Swapping nanobody side chains against a cupin domain

The target is an (S)-ureidoglycine aminohydrolase cupin domain-containing protein.

Target sequence: MTTLASGIKLDSSPSEAELKSLGVTSWPTWGCEASNFPWSYSSTETAYVLKGRVIVTPDGGEPVEVKAGDLVTFPAGMSCTWDVKEAVHKHYKFH

Starting nanobody, numbered sequentially rather than by an antibody scheme: AVQLQASGGGFVQPGGSLRLSCAASGFTSSIYTMGWFRQAPGKEREFVSYILLNNDYTYYEDSVKGRFTISRDNSKNTVYLQMNSLRAEDTATYYCAAGRYGPLSLDDDDNIYWGQGTQVTVSS

The two are predicted to dock like this:
């Protein structure tokens, strides 16, 4: 069994032009309060974070902080733990 | 769309047990979480429990932890709430819920499908 420890792409200052080109505002949204839960990706997700702060730790990998204003891509096949530090709200799309 | 059918409510004395069921139908491939909320008369709807369908992780509100157990069948279409050691404070309408992403949150209603409630009454 292979654990995909990394492959997360993070842009902490995505341009308005890039967000518009992706069509981020047409994507569904999701959010939750501070919490901690395991998660895994069968499909690649791209997300734009509107509010909050999360520490995402791939299994066997280094923790990654994801927060308001970030554009992030989570690779298919990754298992991780989400540690939501501040209530999060985001646009997301699975590819 | 996803339809949720809850059942199993009833009357029980304090200390008793009930098992609620919630069956999902329709476009069920779009849901990743199922769970339960409850609402007592005159109170706000509150979280009880959820199960993540991709890894069977379960989570409980503190007042029910150790007394309630959420589970699902292998088909992923039905979840159960086994409620043991029931108290008068557990009296409420219980609602099954399903979501299109991680944990269920009332602050993000757009991602929640709701079932009809089933009444649980705990009284001596």
């Amino acid at each position: 069994m292979t654990t995909l420890a990394s492959g997360i792409k993070l842009d902490s200052s995505p341009s308005e032009a890039e967000l518009k080109s992706l069509g981020v505002t047409s994507w569904p949204t999701w959010g939750c309060e501070a919490s901690n839960f395991p998660w895994s990706y069968s499909s690649t997700e791209t997300a734009y974070v509107l509010k909050g702060r999360v520490i995402v730790t791939p299994d066997g990998g280094e923790p990654v902080e994801v927060k308001a204003g970030d554009l992030v891509t989570f690779p298919a096949g990754m298992s991780c733990t989400w540690d939501v530090k501040e209530a999060v709200h985001k646009h997301y799309k699975f590819h | 769309a996803v339809q949720l059918q809850a059942s199993g409510g009833g009357f029980v004395q304090p200390g008793g047990s009930l098992r609620l069921s919630c069956a999902a139908s329709g476009f069920t491939s779009s849901i990743y979480t199922m769970g339960w909320f409850r609402q007592a008369p005159g109170k706000e709807r509150e979280f009880v429990s959820y199960i993540l369908l991709n890894n069977d992780y379960t989570y409980y509100e503190d007042s029910v932890k150790g007394r309630f157990t959420i589970s699902r069948d292998n088909s992923k279409n039905t979840v159960y709430l086994q409620m043991n050691s029931l108290r008068a404070e557990d009296t409420a309408t219980y609602y099954c819920a399903a979501g299109r992403y991680g944990p269920l949150s009332l602050d993000d209603d757009d991602n929640i499908y709701w079932g009809q409630g089933t009444q649980v009454t705990v009284s001596s």

Every structure and binding effect here is a computed prediction, plausible but not measured.

The first step is Y57L/S105K, and with it the binder is predicted to bind far less tightly. In the starting design, Y57 in CDR2 rests against target F37 and P38 and hydrogen bonds to the backbone of target N36, while S105 in CDR3 touches target C32 and hydrogen bonds to target E33. The variant cannot be placed reliably, and either swap could be responsible. The start remains the working design.

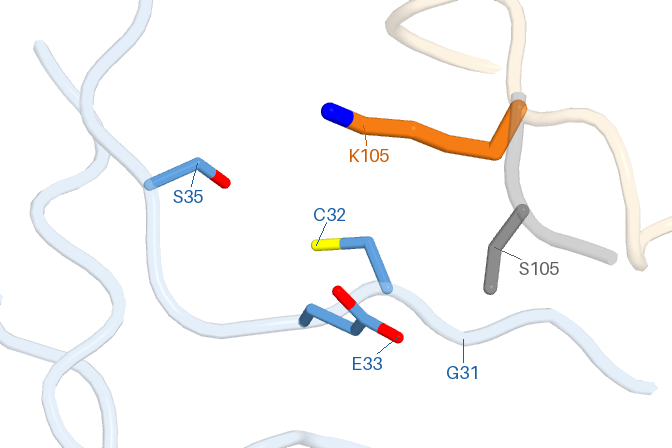
S105K near target G31, C32, E33 and S35, with the old side chain in gray, the new one in orange and target residues in blue. Only one of the repeated predictions is pictured each time, with dashes for its possible hydrogen bonds; some don't hold up in repeat predictions, and the text doesn't count them.

If the binder instead takes S105W/N111H, both in CDR3, it is expected to bind less strongly. The tryptophan leans on target S35, giving up the bond to E33. The histidine only grazes target T29 and Y92, where asparagine bonds to the T29 backbone. Binder P103 also loses its backbone hydrogen bond to target W30, suggesting that the bulkier side chains shift the loop. Neither swap is kept.

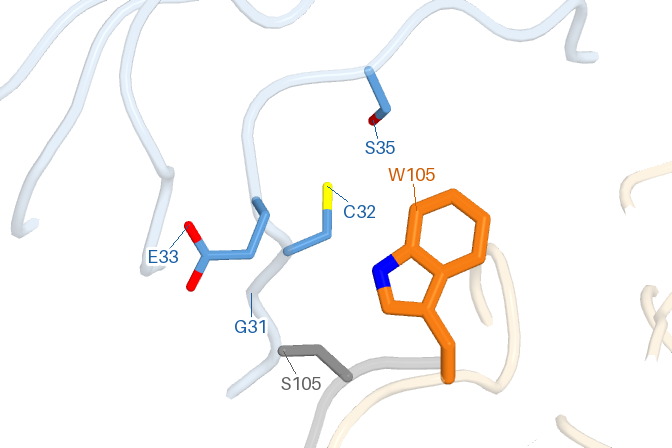
S105W beside target G31, C32, E33 and S35.

Y57T/D107N comes next: a large predicted impairment. Neutralizing D107 in CDR3 should ease its repulsion with target E33, but threonine at binder position 57 lacks the ring that covers target F37 and P38. Losing that ring may outweigh any relief, though there is no trustworthy complex to check. Both swaps are dropped.

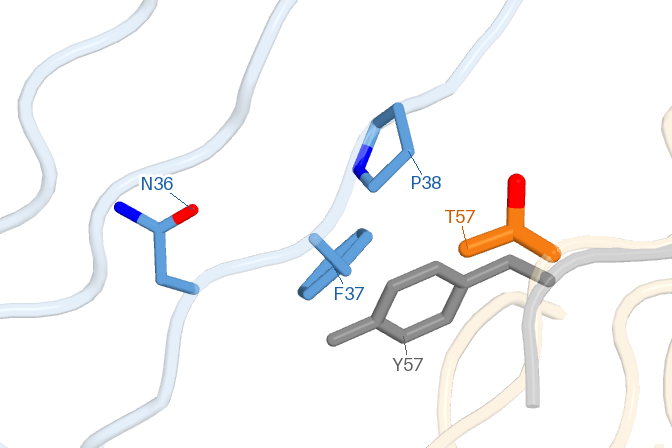
Y57T with target N36, F37 and P38.

In terms of predicted binding, Y101H/G102A is a long way back from the working design. Y101 in CDR3 sits in a pocket of target W30, E45, K90, Y92 and F94, hydrogen bonding to E45 and K90, and binder G102 skims target W30 and W39. The variant finds no convincing placement and is set aside. Histidine may fill the pocket poorly, alanine may crowd the loop, or both.

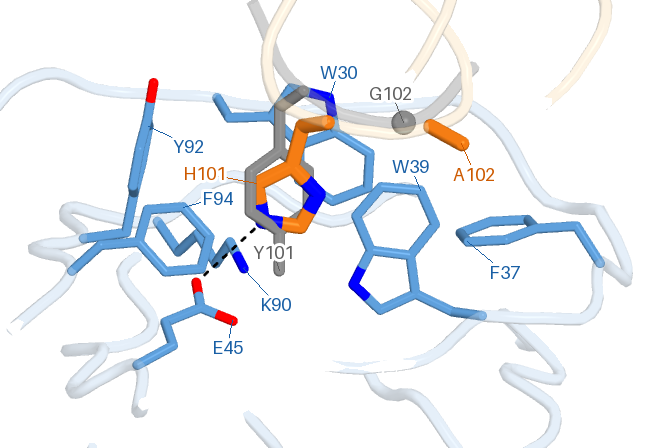
Y101H/G102A among target W30, F37, W39, E45, K90, Y92 and F94.

With P103I alone, the modelled binder holds the target far less tightly. This CDR3 proline lies against target W30 and F37, and its backbone hydrogen bonds to W30. Isoleucine is also hydrophobic, yet leaves the binding geometry uncertain, so the proline's compact ring and restricted backbone probably matter. P103 stays.

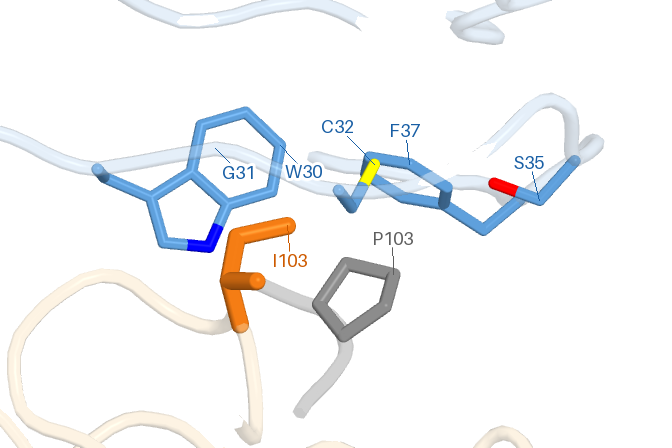
P103I overlaid on the earlier design's pose, near target W30, G31, C32, S35 and F37.

Given Y101M, the binder is predicted to bind about as strongly as before. Methionine loses the hydrogen bonds to target E45 and K90 but still touches W30, E45, Y92 and F94. Its backbone now bonds to target W30, and binder N111 gains a bond to target Y92. The swap is not adopted, but it suggests that the pocket can do without the tyrosine hydroxyl.

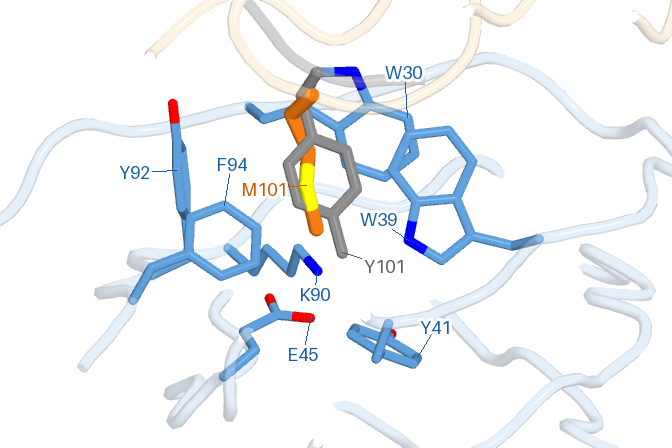
Y101M among target W30, W39, Y41, E45, K90, Y92 and F94.

Next is L53W/Y101F: a predicted improvement. Binder F101 contacts target W30, E45, K90 and Y92 as tyrosine does, trades F94 for F37, W39, Y41 and W82, and bonds through its backbone to W30. Without a hydroxyl to satisfy, the ring may settle more fully among these aromatics. Binder N54 and R100 also gain contact with target S40 and Y92, respectively. Position 53 in CDR2 has no lasting target contact before or after, making F101 the likelier cause, though the two are not separated. Both enter the working design.

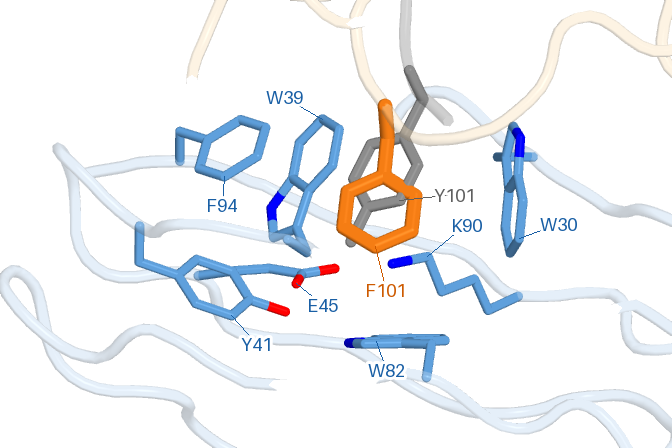
Y101F surrounded by target W30, W39, Y41, E45, W82, K90 and F94.

For predicted binding, S105G is a major setback. Binder S105 now only brushes target G31 and C32, so its contacts do not explain why the glycine variant lacks a dependable fit. Added flexibility in CDR3 is one possibility. The serine is retained.

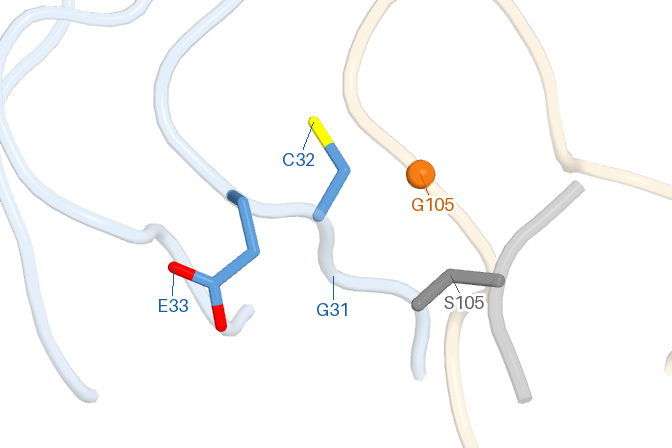
S105G overlaid on the earlier design's pose, beside target G31, C32 and E33.

With N55E/G102V, the computed binding is much weaker and no clear complex emerges. N55 in CDR2 hydrogen bonds to the backbone of target P38, a bond that charged glutamate cannot donate. Valine adds a branched side chain where binder G102 passes lightly over target W30, F37 and W39. Either could hurt, and neither is carried forward.

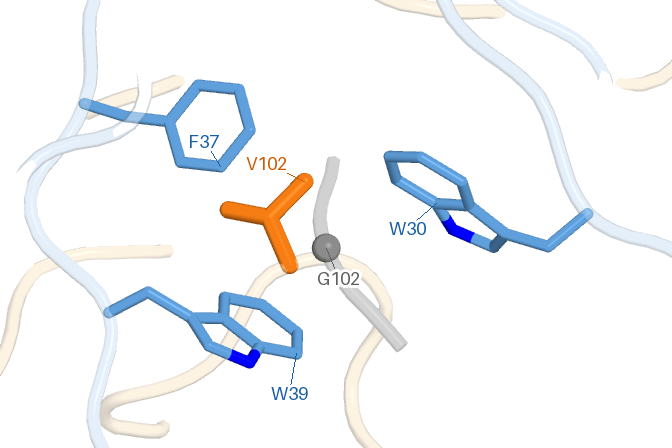
G102V next to target W30, F37 and W39.

If the binder carries F101H/G102Y, it is expected to bind far less strongly. The pair puts a smaller, more polar ring into the target's aromatic pocket and a large ring at the neighboring glycine position. The resulting placement is too uncertain to read new contacts from, so the working design stands.

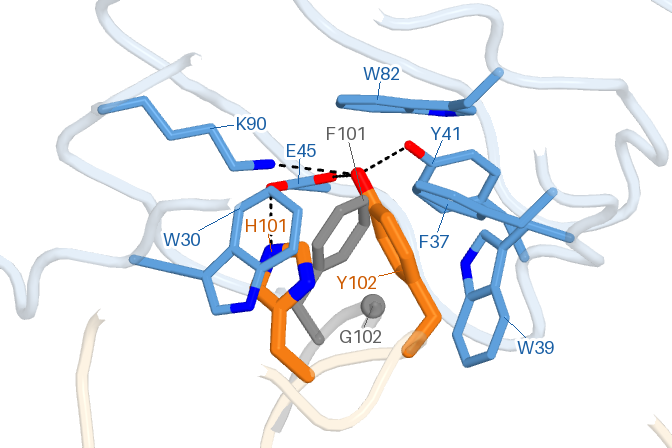
F101H/G102Y with target W30, F37, W39, Y41, E45, W82 and K90.

Then G102Y by itself: a severe predicted impairment. Even with binder F101 intact, there is no reliable complex, so this swap is sufficient for a loss like the previous one. Glycine stays. It may be needed because space beside target W30, F37 and W39 is tight, or because the loop takes a turn that other residues resist.

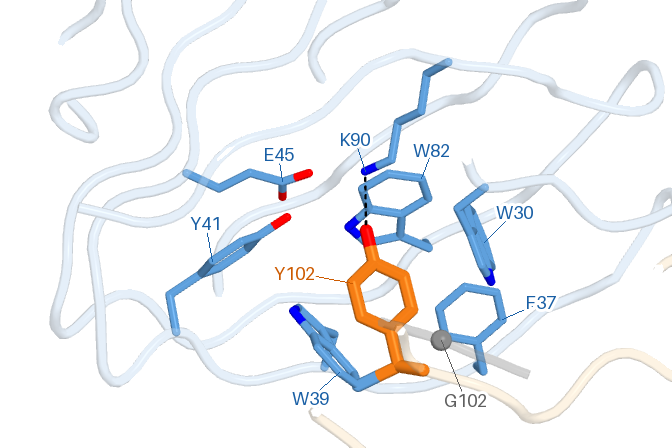
G102Y near target W30, F37, W39, Y41 and W82.

In modelled binding, R100W/N111Y falls far behind the working design. These CDR3 positions touch the site's edge, R100 at target Y92 and N111 at target P28. Aromatic rings could in principle suit both partners, but the variant has no well-defined placement and is discarded. The loop may not accommodate so much rigid bulk.

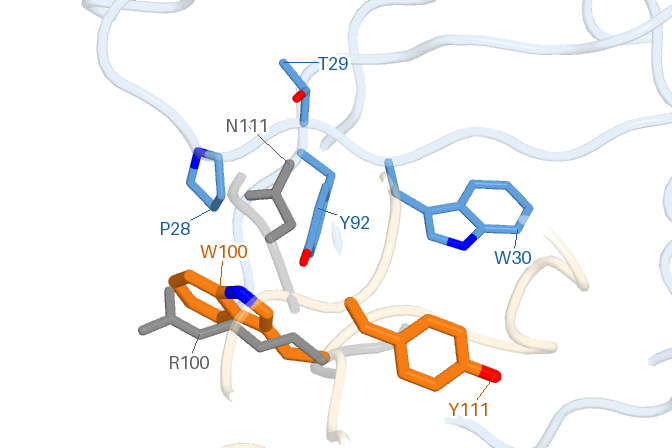
R100W/N111Y overlaid on the earlier design's pose, with target P28, T29, W30 and Y92.

With P103H/D108L, the binder is predicted to hold on much less tightly, and its position becomes unclear. D108 in CDR3 makes only glancing contact with target T29, W30, G31 and H89, whereas binder P103 sits against target W30 and F37. Given the P103I result, losing proline is the likelier problem. Both swaps are left behind.

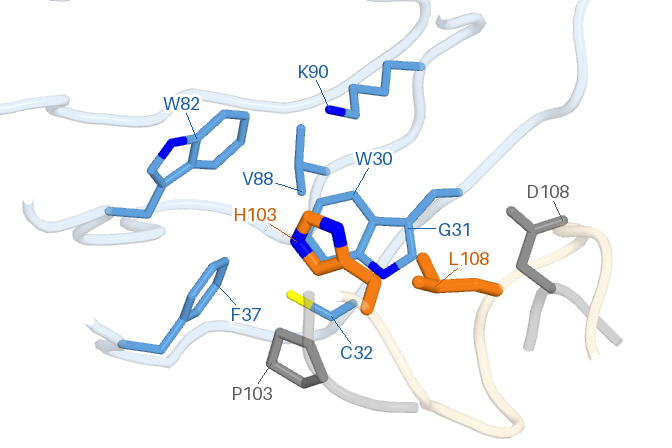
P103H/D108L overlaid on the earlier design's pose, near target W30, G31, C32, F37 and K90.

Should the binder take N55V alone, it is expected to bind far less strongly. Valine is close to asparagine in size, but its side chain cannot hydrogen bond to the backbone of target P38. No credible complex forms in the prediction, suggesting that this bond helps anchor CDR2, which also fits the step containing N55E. N55 is kept.

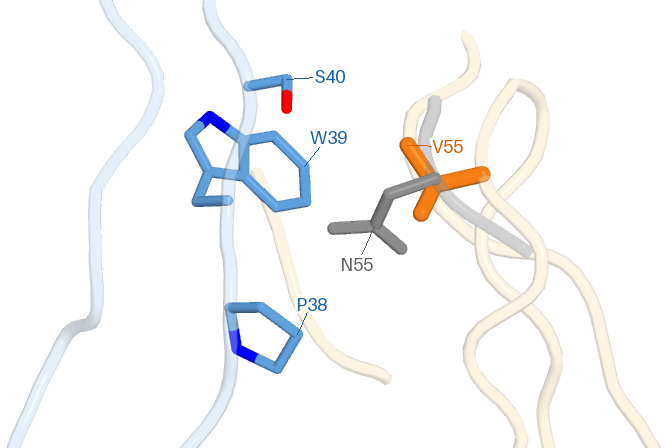
N55V overlaid on the earlier design's pose, beside target P38, W39 and S40.

Now F101Y/S105Q: a large predicted impairment. Tyrosine recovers its hydrogen bonds to target E45 and K90 but loses contact with F37, W39, Y41 and W82, along with the backbone bond to W30. Binder N54 lets go of target S40 and binder R100 of target Y92, although binder N111 picks up Y92. Glutamine, like serine, scarcely reaches target G31 and C32. This points to phenylalanine suiting the pocket better, but every other variant at 105 also fares worse, so S105Q may share the blame. Neither is adopted.

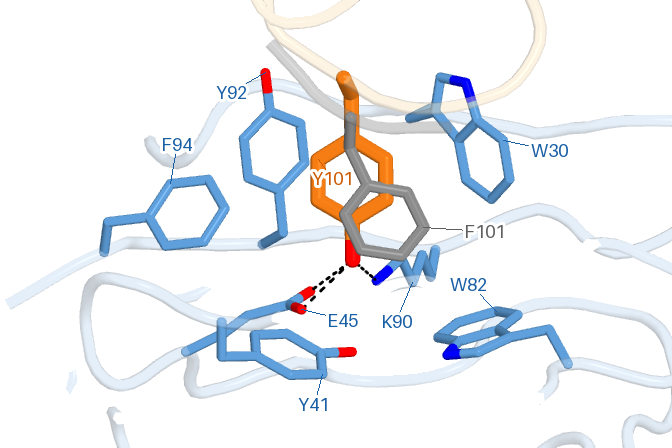
F101Y among target W30, Y41, E45, W82, K90, Y92 and F94.

In terms of predicted binding, M34R/R100K improves on the working design. Position 34 in CDR1 makes no consistent target contact as either residue, and binder K100 lies along target Y92 just as arginine does, preserving a long, flexible, positive side chain. The contacts do not explain the gain or show which swap supplies it. Both are carried forward.

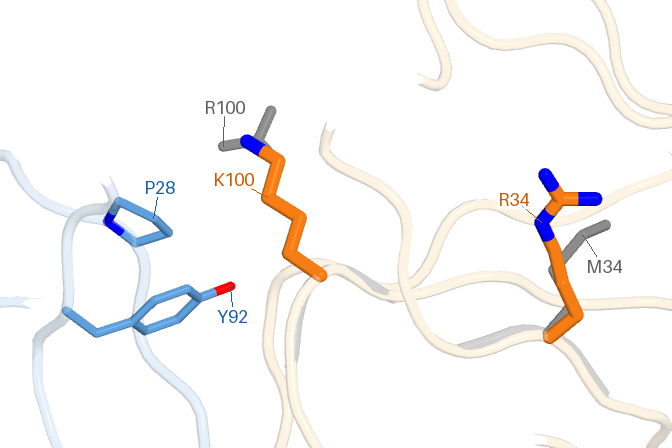
M34R/R100K, shown with target P28 and Y92.

With L52F, the modelled binder grips the target more tightly. In the working design, this CDR2 leucine touches only target W39, while phenylalanine spans both F37 and W39. Its broad, flat ring probably covers that aromatic surface better. Elsewhere, Y32 in CDR1 gains a hydrogen bond to target S43, and binder Y32 and F101 both reach target F94. F52 joins the working design.

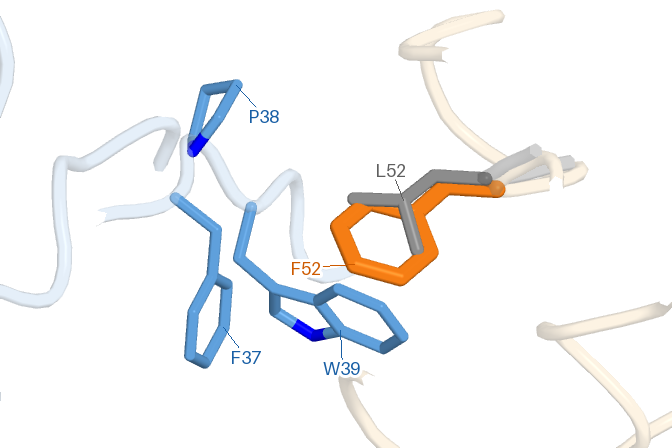
L52F against target F37, P38 and W39.

If N54P/D110P is applied, the binder is predicted to bind far less strongly. N54 in CDR2 contacts target W39 and S40 and hydrogen bonds to the S40 backbone, while D110 in CDR3 bonds to target T29. Proline has no polar side chain to replace either, and it could distort both loops. The variant cannot be positioned with any certainty and is dropped.

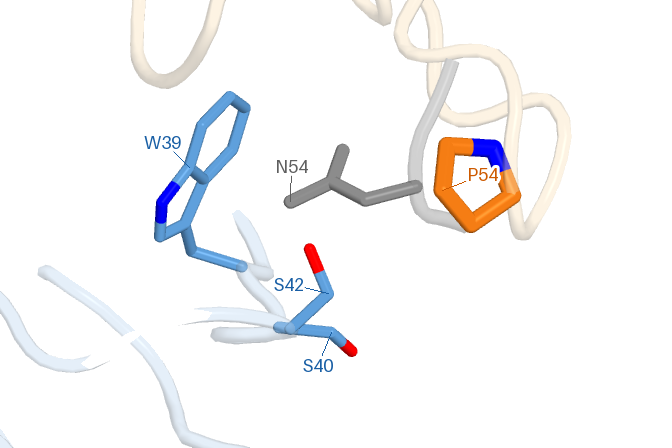
N54P beside target W39, S40 and S42.

For computed binding, D108G is neither a clear gain nor a clear loss. Binder D108 by now touches target G31 and C32 and makes backbone hydrogen bonds with G31 and H89, but sits near the like charge of target E33. Glycine keeps only the backbone-to-backbone bond with G31. Lost contact and relieved repulsion may roughly cancel, and D108 remains.

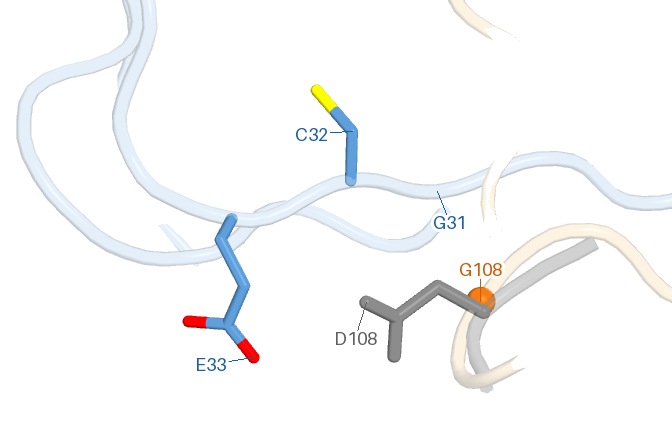
D108G with target G31, C32 and E33.

The best design overall carries M34R/L52F/L53W/R100K/Y101F. It is predicted to bind far better than the start, with a confidently modelled interface.

Final sequence: AVQLQASGGGFVQPGGSLRLSCAASGFTSSIYTRGWFRQAPGKEREFVSYIFWNNDYTYYEDSVKGRFTISRDNSKNTVYLQMNSLRAEDTATYYCAAGKFGPLSLDDDDNIYWGQGTQVTVSS

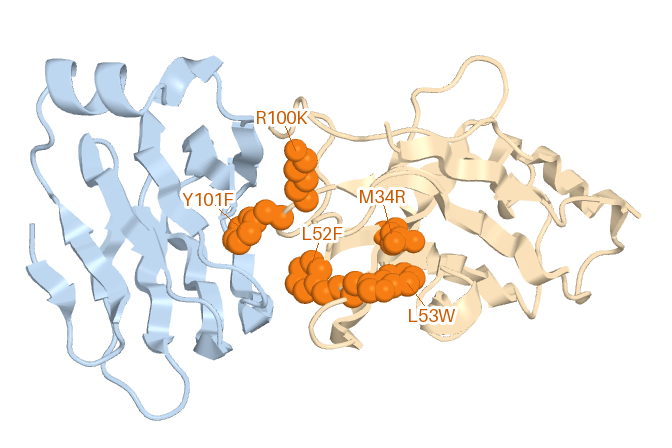
The whole final complex, with the target in pale blue, the binder in pale orange and side chains that differ from the start as orange spheres.

The predictions favor a binder that meets this target's aromatic strands with nonpolar rings. The center is binder position 101, where phenylalanine fills the pocket lined by target W30, F37, W39, Y41, W82, Y92 and F94. Hydrogen bonds to target E45 and K90 seem dispensable there. Phenylalanine at binder 52, the only gain traced to a single swap, covers target F37 and W39, and proline at binder 103 lies against target W30 and F37.

Around that core, the predictions favor asparagines at binder 54 and 55, bonded to the target backbone at S40 and P38, and another at binder 111, bonded to the backbone of target T29. They also support keeping binder Y32 against target W39, binder Y57 over target P38, and a long positive side chain at binder 100 along target Y92. Binder R34 and W53 come with improved designs but have no demonstrated role of their own, and position 108 tolerates losing its side chain.

The clearest things to avoid in the binder are bulk at G102, replacing P103, glycine at 105 and losing the amide of N55, since a single swap at each sharply weakens predicted binding. Paired swaps also argue, less directly, against histidine at 101, smaller residues at 57, larger ones at 105 and 111, and proline at 54 or 110. Light contact does not make a position free to change: G102 and S105 hardly meet the target, yet the predictions favor leaving both alone.